Designing a minibinder against a putative addiction module antidote protein

A histidine stands on a short strand near the amino terminus of the target, a putative addiction module antidote protein from bacteria. Flanked by charged residues, it offers both a ring to lean on and backbone to pair with, while nearby helices complete the site. All structures and binding effects described here come from computation, not from laboratory measurement.

The target sequence is MPVREHRASDYLRTPEDVAAYLNAAVEEMEGDPRLLMKAFRNVAEAQGGVSALAREAGLDRVALSRSLSGRRAPRLDTLAKVAAACGVKLQFSA

The starting binder, of 93 residues, is SDDRDPNATRTVYIQEYRDRSGNIQYRLFLEVTRPDGSTSDLGPSYEAPPEYLDEVIARLRSKAPPGARVRVERVPEEEFRRRLRQNGMPFLQ

The predicted pose of the binder on its target:
Amino acid sequence: MPVREHRASDYLRTPEDVAAYLNAAVEEMEGDPRLLMKAFRNVAEAQGGVSALAREAGLDRVALSRSLSGRRAPRLDTLAKVAAACGVKLQFSA
Amino acid sequence: SDDRDPNATRTVYIQEYRDRSGNIQYRLFLEVTRPDGSTSDLGPSYEAPPEYLDEVIARLRSKAPPGARVRVERVPEEEFRRRLRQNGMPFLQ
Repeated sequence: MPVREHRASDYLRTPEDVAAYLNAAVEEMEGDPRLLMKAFRNVAEAQGGVSALAREAGLDRVALSRSLSGRRAPRLDTLAKVAAACGVKLQFSA
Repeated sequence: SDDRDPNATRTVYIQEYRDRSGNIQYRLFLEVTRPDGSTSDLGPSYEAPPEYLDEVIARLRSKAPPGARVRVERVPEEEFRRRLRQNGMPFLQ
């Protein structure tokens, strides 16, 4: 096919891919968590969709969808639940 | 998603590059920016040879609501990559 289509999900096949992608989003966000939330939305789409992520995270689907839109910063507990549901941990380094 | 918002700004970004064989190619994606300056959910990006450029632009325009204005803008590689990253796309190479 002479036209190639690329979706974010094409690059999110393994837990290692997901972690690397999310860490790259953290590096790019420069203190603005909205980019990171959009990155989590892309991970959710690759892992079966926002509804499945909400179920895994124990969160309301509509509220989660709004949090993942990148329009507003999430609560910290929401971020932690989303990360765990995606199979990654929040970690700090010095 | 917000990709149907009549007040959003829509731009097809196009980046020309040469592939490994030296042939001209294009990368394209549609950016939908809300009135508050944030971007909507990222759709797919495309790579296309010159003879398919107009077809891909038309495909991207068709994602907008009827009557919505869609700008088309050629940009250098660094700006294309920056806008993709700002829209949440993993690295394309």

At the outset, binder residues 45 to 47, on its fourth strand, pair with the target strand from Arg4 to that histidine, His6. The binder's first helix meets target Pro2 and Val3, while its second helix and tail reach the target's helices. Each design alters the running best, initially this binder, and all changes are to binder residues.

In a word, the predicted effect of Pro90→Gln + Phe91→Met is neutral. In the tail, Pro90 rests against target Ala8, Tyr11 and Tyr21, whereas glutamine finds no lasting partner. Flexible Met91 keeps the phenylalanine's contact with target Ala24 and adds Tyr21, Ala25, Glu28 and Leu35. Gain may offset loss, and neither change is kept.

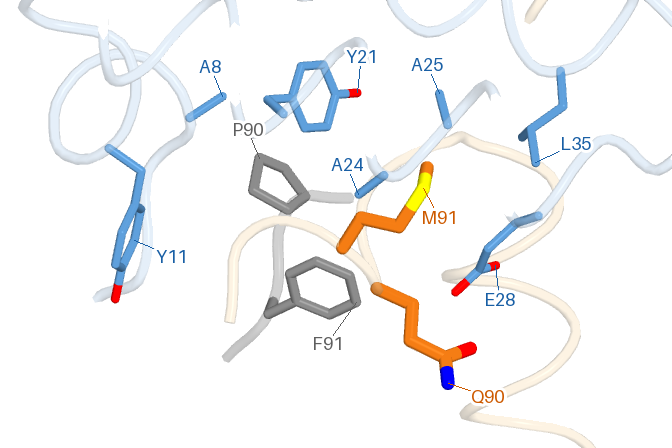
Pro90→Gln + Phe91→Met near target Tyr11, Tyr21 and Ala24, with old side chains gray, new ones orange and target residues blue. Each close-up shows one of several predicted models, with close polar atoms joined by dashes; a bond that most other predictions lack is treated as absent in the text.

The binder carrying Pro90→Lys is predicted to underperform the running best. Proline's contacts give way to a complex that cannot be placed reliably. A compact, nonpolar ring probably suits this patch of alanine and tyrosines better than a long, charged chain, and here no second change can compensate.

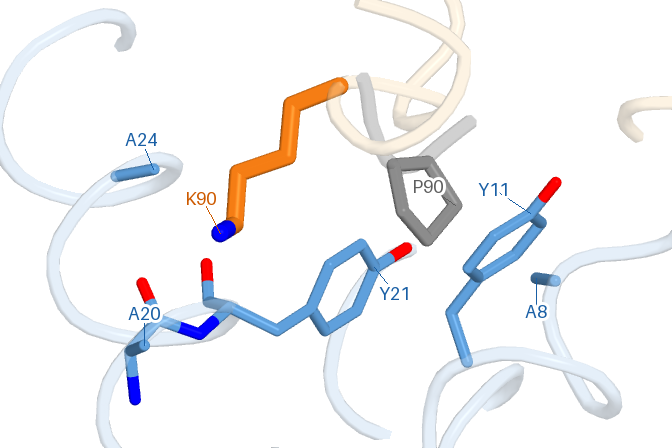
Pro90→Lys with target Ala8, Tyr11 and Tyr21.

In the Pro44→Val + Arg85→Lys variant, predicted binding is about as strong as in the running best. Valine, just before the pairing strand, lies against target Glu5 and Arg7 as proline does. On the second helix, Lys85 only grazes target Glu28 and Leu35, giving up arginine's salt bridge to Glu28, while binder Gly43 gains a backbone hydrogen bond to target Ala8. The pair is left behind.

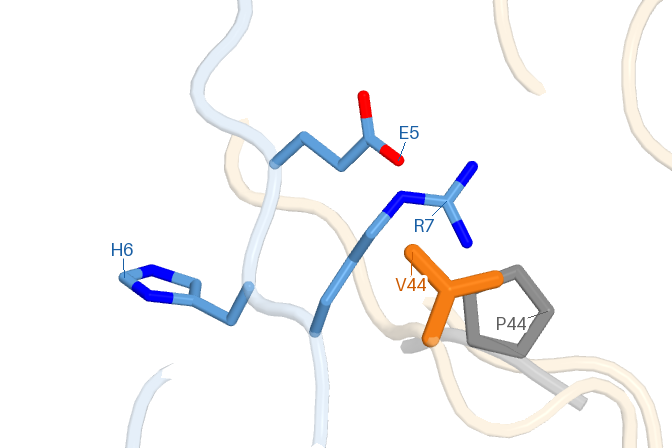
Pro44→Val beside target Glu5, His6 and Arg7.

Once Ser45→Arg + Met89→Ile is introduced, the modelled interaction strengthens. Arg45 keeps serine's backbone pairing with target His6, and its longer side chain also lies against that residue and hydrogen-bonds to Tyr11. In the tail, Ile89 gives up methionine's contact with target Ala8 and merely brushes Tyr21 and Asn42. Arginine's reach is a plausible cause, but the whole binder also shifts, so credit is uncertain. This becomes the running best.

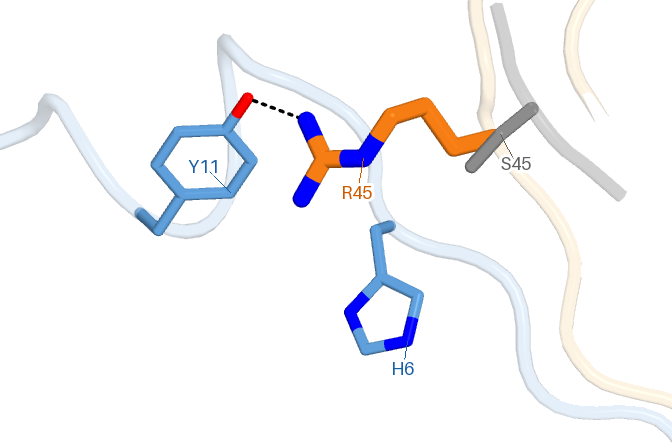
Ser45→Arg with target His6 and Tyr11.

The predicted verdict on Tyr46→Arg + Glu51→His is much worse. Tyr46 lies against target Val3 and Glu5, whereas Glu51, on the first helix, has no regular partner. The variant has no dependable binding arrangement. Loss of the aromatic ring is the likelier cause, though this pair cannot establish it.

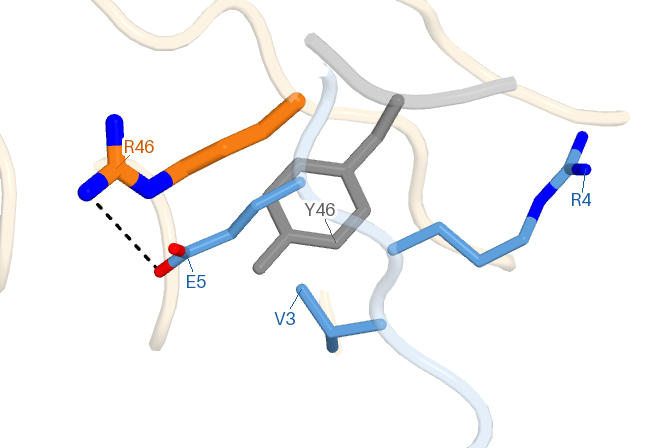
Tyr46→Arg beside target Val3, Arg4 and Glu5.

With Arg85→Glu, the binder is expected to fall short of the running best. Arginine leans on target Glu28, but glutamate makes no sustained contact, and binder Pro90 leaves target Ala24 and Ala25. Repulsion between the acids may be responsible, which would fit the earlier tolerance of lysine.

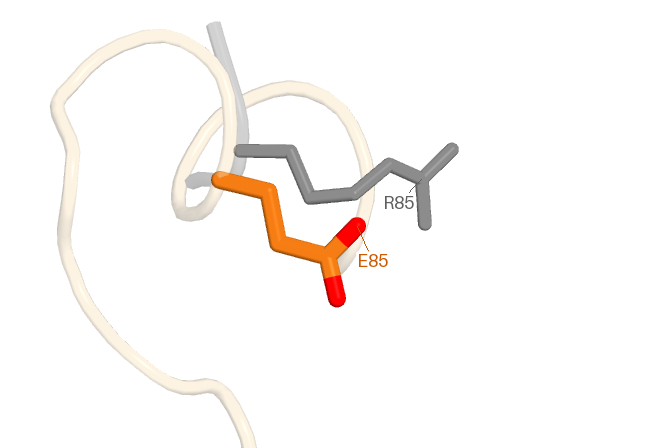
Arg85→Glu, with the old binder laid onto the new pose and no target residue close enough to draw.

In the Tyr46→Gly variant, predicted binding is far weaker than in the running best. The ring that covers target Val3 and Glu5 is gone, and no convincing complex emerges. This isolated change shows that the position matters: glycine offers no packing surface and may also loosen the pairing strand.

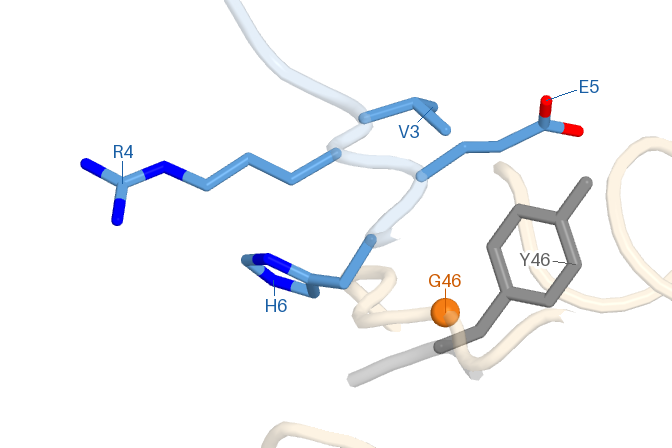
Tyr46→Gly beside target Val3 to His6.

When Glu47→Asp is introduced, the computed interaction grows stronger. Both acids pair with the backbone of target Arg4, form a salt bridge with its side chain and hydrogen-bond to His6. The shorter aspartate nestles against Arg4 instead of His6, which perhaps holds the charges together more neatly. Asp47 is carried forward.

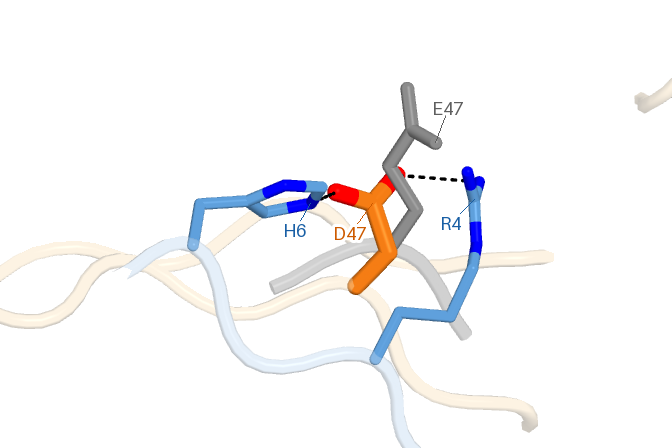
Glu47→Asp with target Arg4 and His6.

Summed up in a word, the prediction for Lys63→Glu + Gln86→Glu is better. Position 63, on the first helix, stays clear of the target, and Glu86, on the second, keeps glutamine's backbone hydrogen bond to target Lys38. Binder Arg81 gains a salt bridge to target Glu28, while binder Phe91 loses its backbone bond there. Added negative charge may suit the target's basic residues, but the contacts settle little. Both changes are kept.

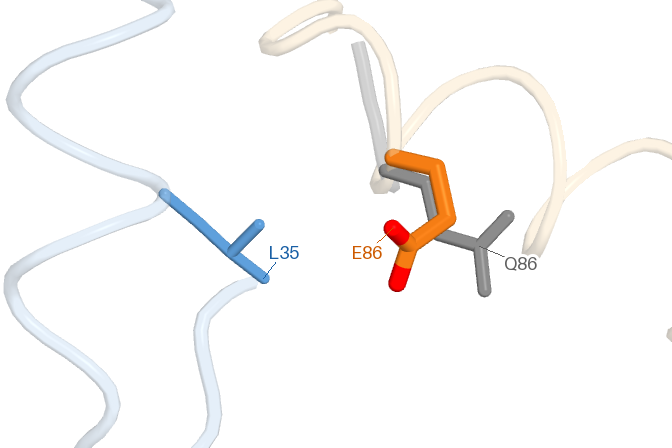
Gln86→Glu near target Leu35.

The binder bearing Asp47→Trp + Gly88→Tyr is predicted to perform far below the running best. No credible placement remains. Tryptophan cannot replace the salt bridge to target Arg4, and tyrosine may crowd the loop where glycine's backbone bonds to target Tyr21 and Asn42. Either could be to blame.

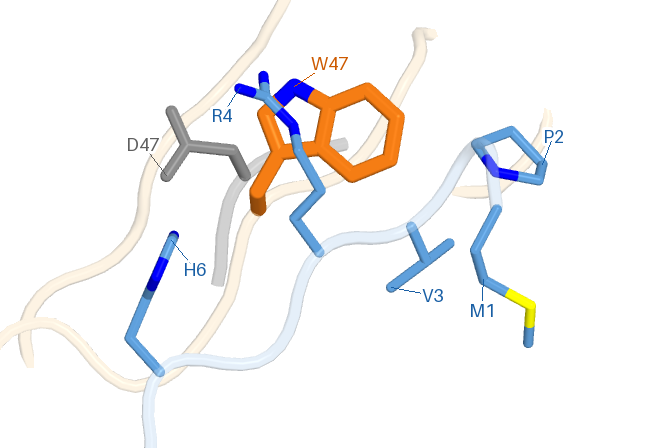
Asp47→Trp near target Arg4 and His6, with the variant laid onto the earlier design's pose.

In the Arg45→His + Asp47→Ser variant, the modelled association is much weaker than in the running best. His45 loses arginine's side-chain contacts with target His6 and Tyr11. Ser47 hydrogen-bonds to target Arg4 and His6 but cannot form a salt bridge, and binder Tyr17 loses its bond to Arg4. The backbone pairing survives, which suggests that it needs support from side chains.

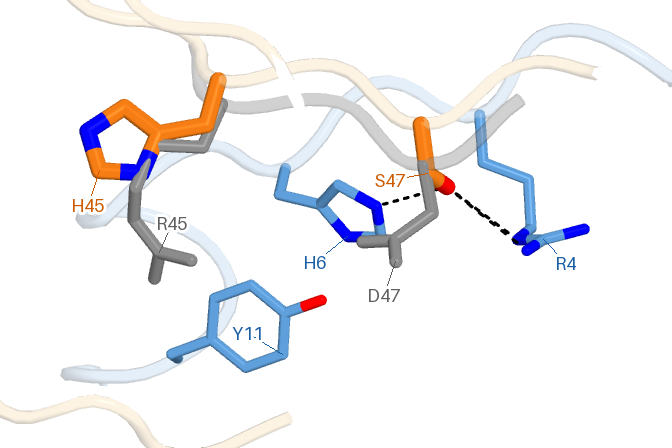
Arg45→His + Asp47→Ser with target Arg4, His6 and Tyr11.

Once Arg69→Pro + Leu92→Asn is in place, the predicted interaction tightens. Neither old loop residue holds the target in the running best; Pro69 also stays away, and Asn92 just skims target Glu28. Binder Phe91 regains its backbone bond to Glu28 as Arg81 loses its salt bridge, and binder Gln93 settles on target Tyr21. The benefit may be indirect, through a stiffer loop or a rearranged tail. This is the new running best.

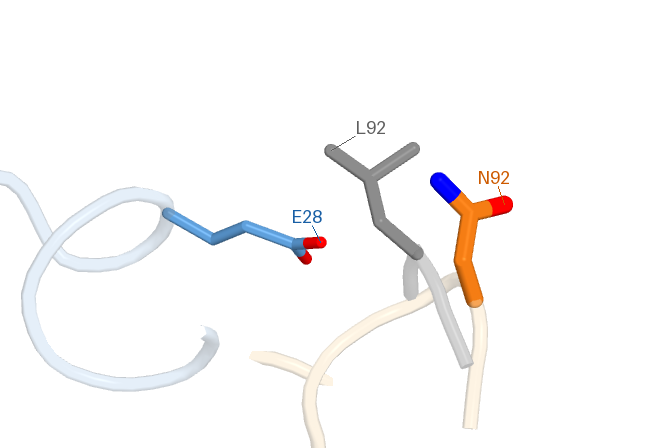
Leu92→Asn near target Glu28.

The one-word forecast for Phe91→Trp + Gln93→Val is neutral. Position 91 still bonds to target Glu28 through its backbone, which either aromatic residue can supply, and valine replaces glutamine against target Tyr21. The end of the tail seems permissive, and the running best stands.

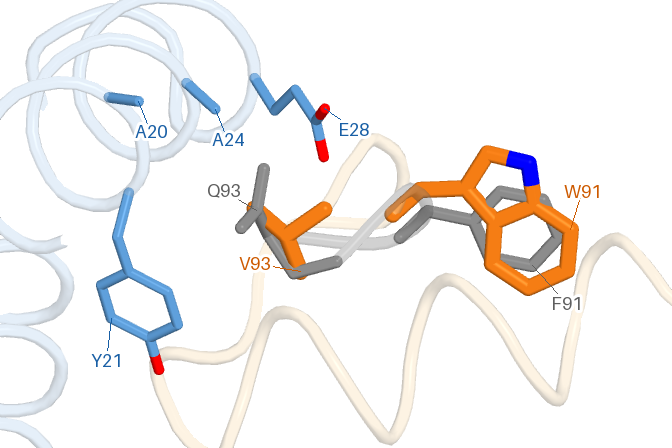
Phe91→Trp + Gln93→Val with target Tyr21, Ala24 and Glu28.

Carrying Ser40→Asp + Asp47→Glu, the binder is expected to trail the running best by a wide margin. On the third strand, Ser40 scarcely reaches target Arg41, whereas Asp40 forms salt bridges to Lys38 and Arg41. Glu47 keeps its bridge to target Arg4, but binder Tyr17 and Tyr46 lose their hydrogen bonds to Arg4 and Glu5, respectively. The result agrees with the earlier preference for aspartate at 47, although Asp40 may share the blame despite its new bridges.

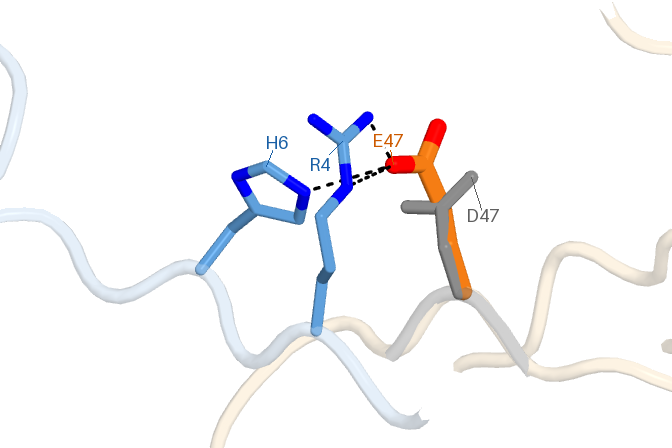
Asp47→Glu with target Arg4 and His6, the old binder laid onto the new pose.

In the Tyr52→Arg + Val56→Trp variant, computed binding is far weaker than in the running best. Both new helix residues still touch target Val3, but arginine loses tyrosine's contact with Pro2, and binder Tyr46 no longer hydrogen-bonds to target Glu5. A charge and a bulky ring probably fit this small nonpolar patch poorly.

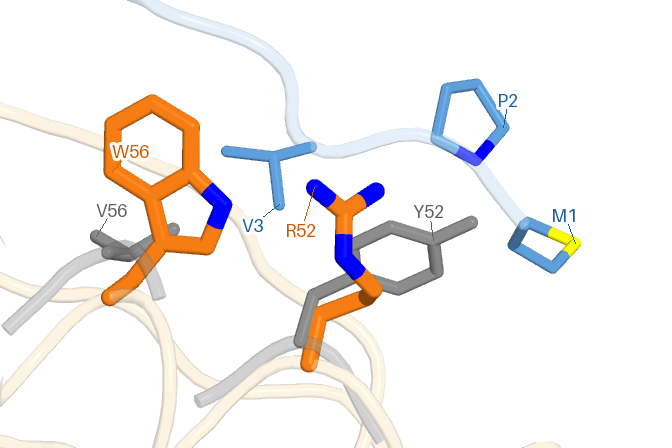
Tyr52→Arg + Val56→Trp with target Met1, Pro2 and Val3.

When Arg45→Tyr + Glu63→Lys is introduced, the predicted interaction weakens sharply. Tyrosine preserves the pairing and packing with target His6, and position 63 remains out of contact. Nearby, binder Tyr17 and Asp47 loosen their hold on target Arg4, and Tyr46 its hold on Glu5. The ring may disturb the strand, but the reversed charge at 63 could also contribute.

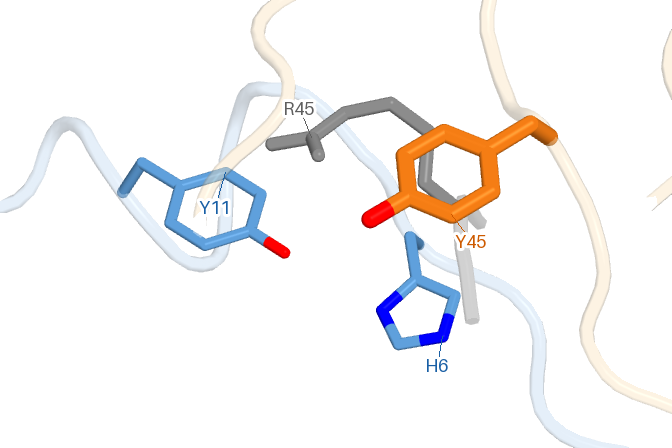
Arg45→Tyr with target His6 and Tyr11.

Put briefly, the prediction for Val56→Ala is much worse. Valine meets target Val3, and with alanine the model finds no trustworthy complex. A methyl group is probably too small to fill that space or to support the binder's own packing.

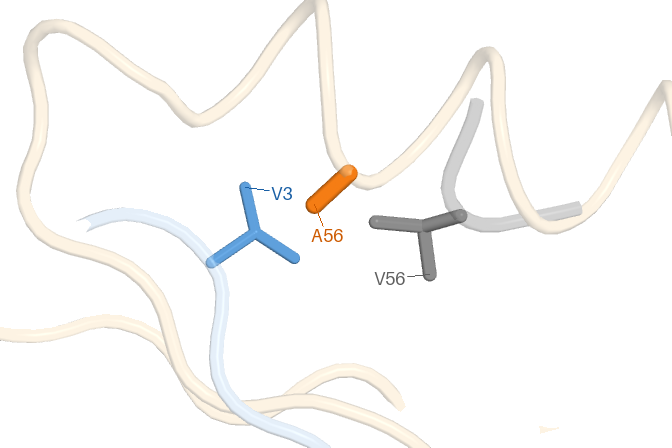
Val56→Ala beside target Val3.

The best design overall carries Ser45→Arg + Met89→Ile + Glu47→Asp + Lys63→Glu + Gln86→Glu + Arg69→Pro + Leu92→Asn. It is predicted to bind far better than the starting binder, with a confidently modelled interface.

Its sequence is SDDRDPNATRTVYIQEYRDRSGNIQYRLFLEVTRPDGSTSDLGPRYDAPPEYLDEVIARLRSEAPPGAPVRVERVPEEEFRRRLRENGIPFNQ

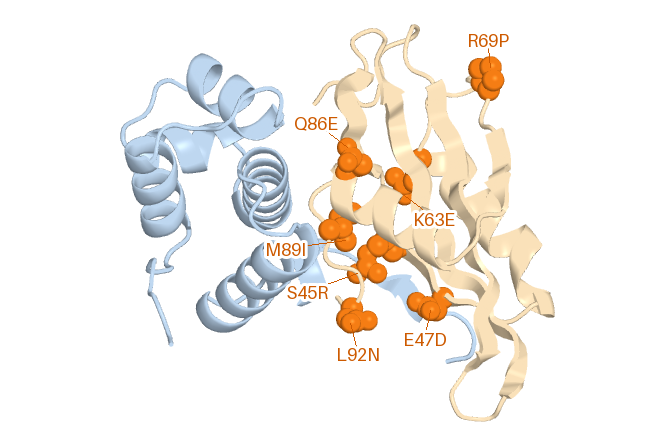
The whole final complex, with the target pale blue, the binder pale orange and side chains that differ from the start as orange spheres.

For this target, the predictions favor a binder strand that pairs with target Arg4 to His6 and backs the pairing with fitted side chains. They prefer a short acid at binder position 47, facing Arg4, and tyrosine at 46, across Val3 and Glu5. Arginine at 45, against His6, is also favored, though never tested alone. Target Pro2 and Val3 appear to want nonpolar cover, supplied by binder Tyr52 and a medium-sized valine at 56.

Against the target's helices, the predictions favor keeping binder Pro90 on Tyr21, Ala24 and Ala25, a basic residue at 85, and the backbone bonds from binder residues 86 to 88, while 91 and 93 allow some variety. They disfavor glycine at 46, alanine at 56, acid at 85 and lysine at 90. Designs that replace Asp47 or add bulk at 56 or 88 also fare poorly, though always alongside a second change. Extra salt bridges do not ensure better predicted binding when contacts along the target's amino-terminal strand are lost.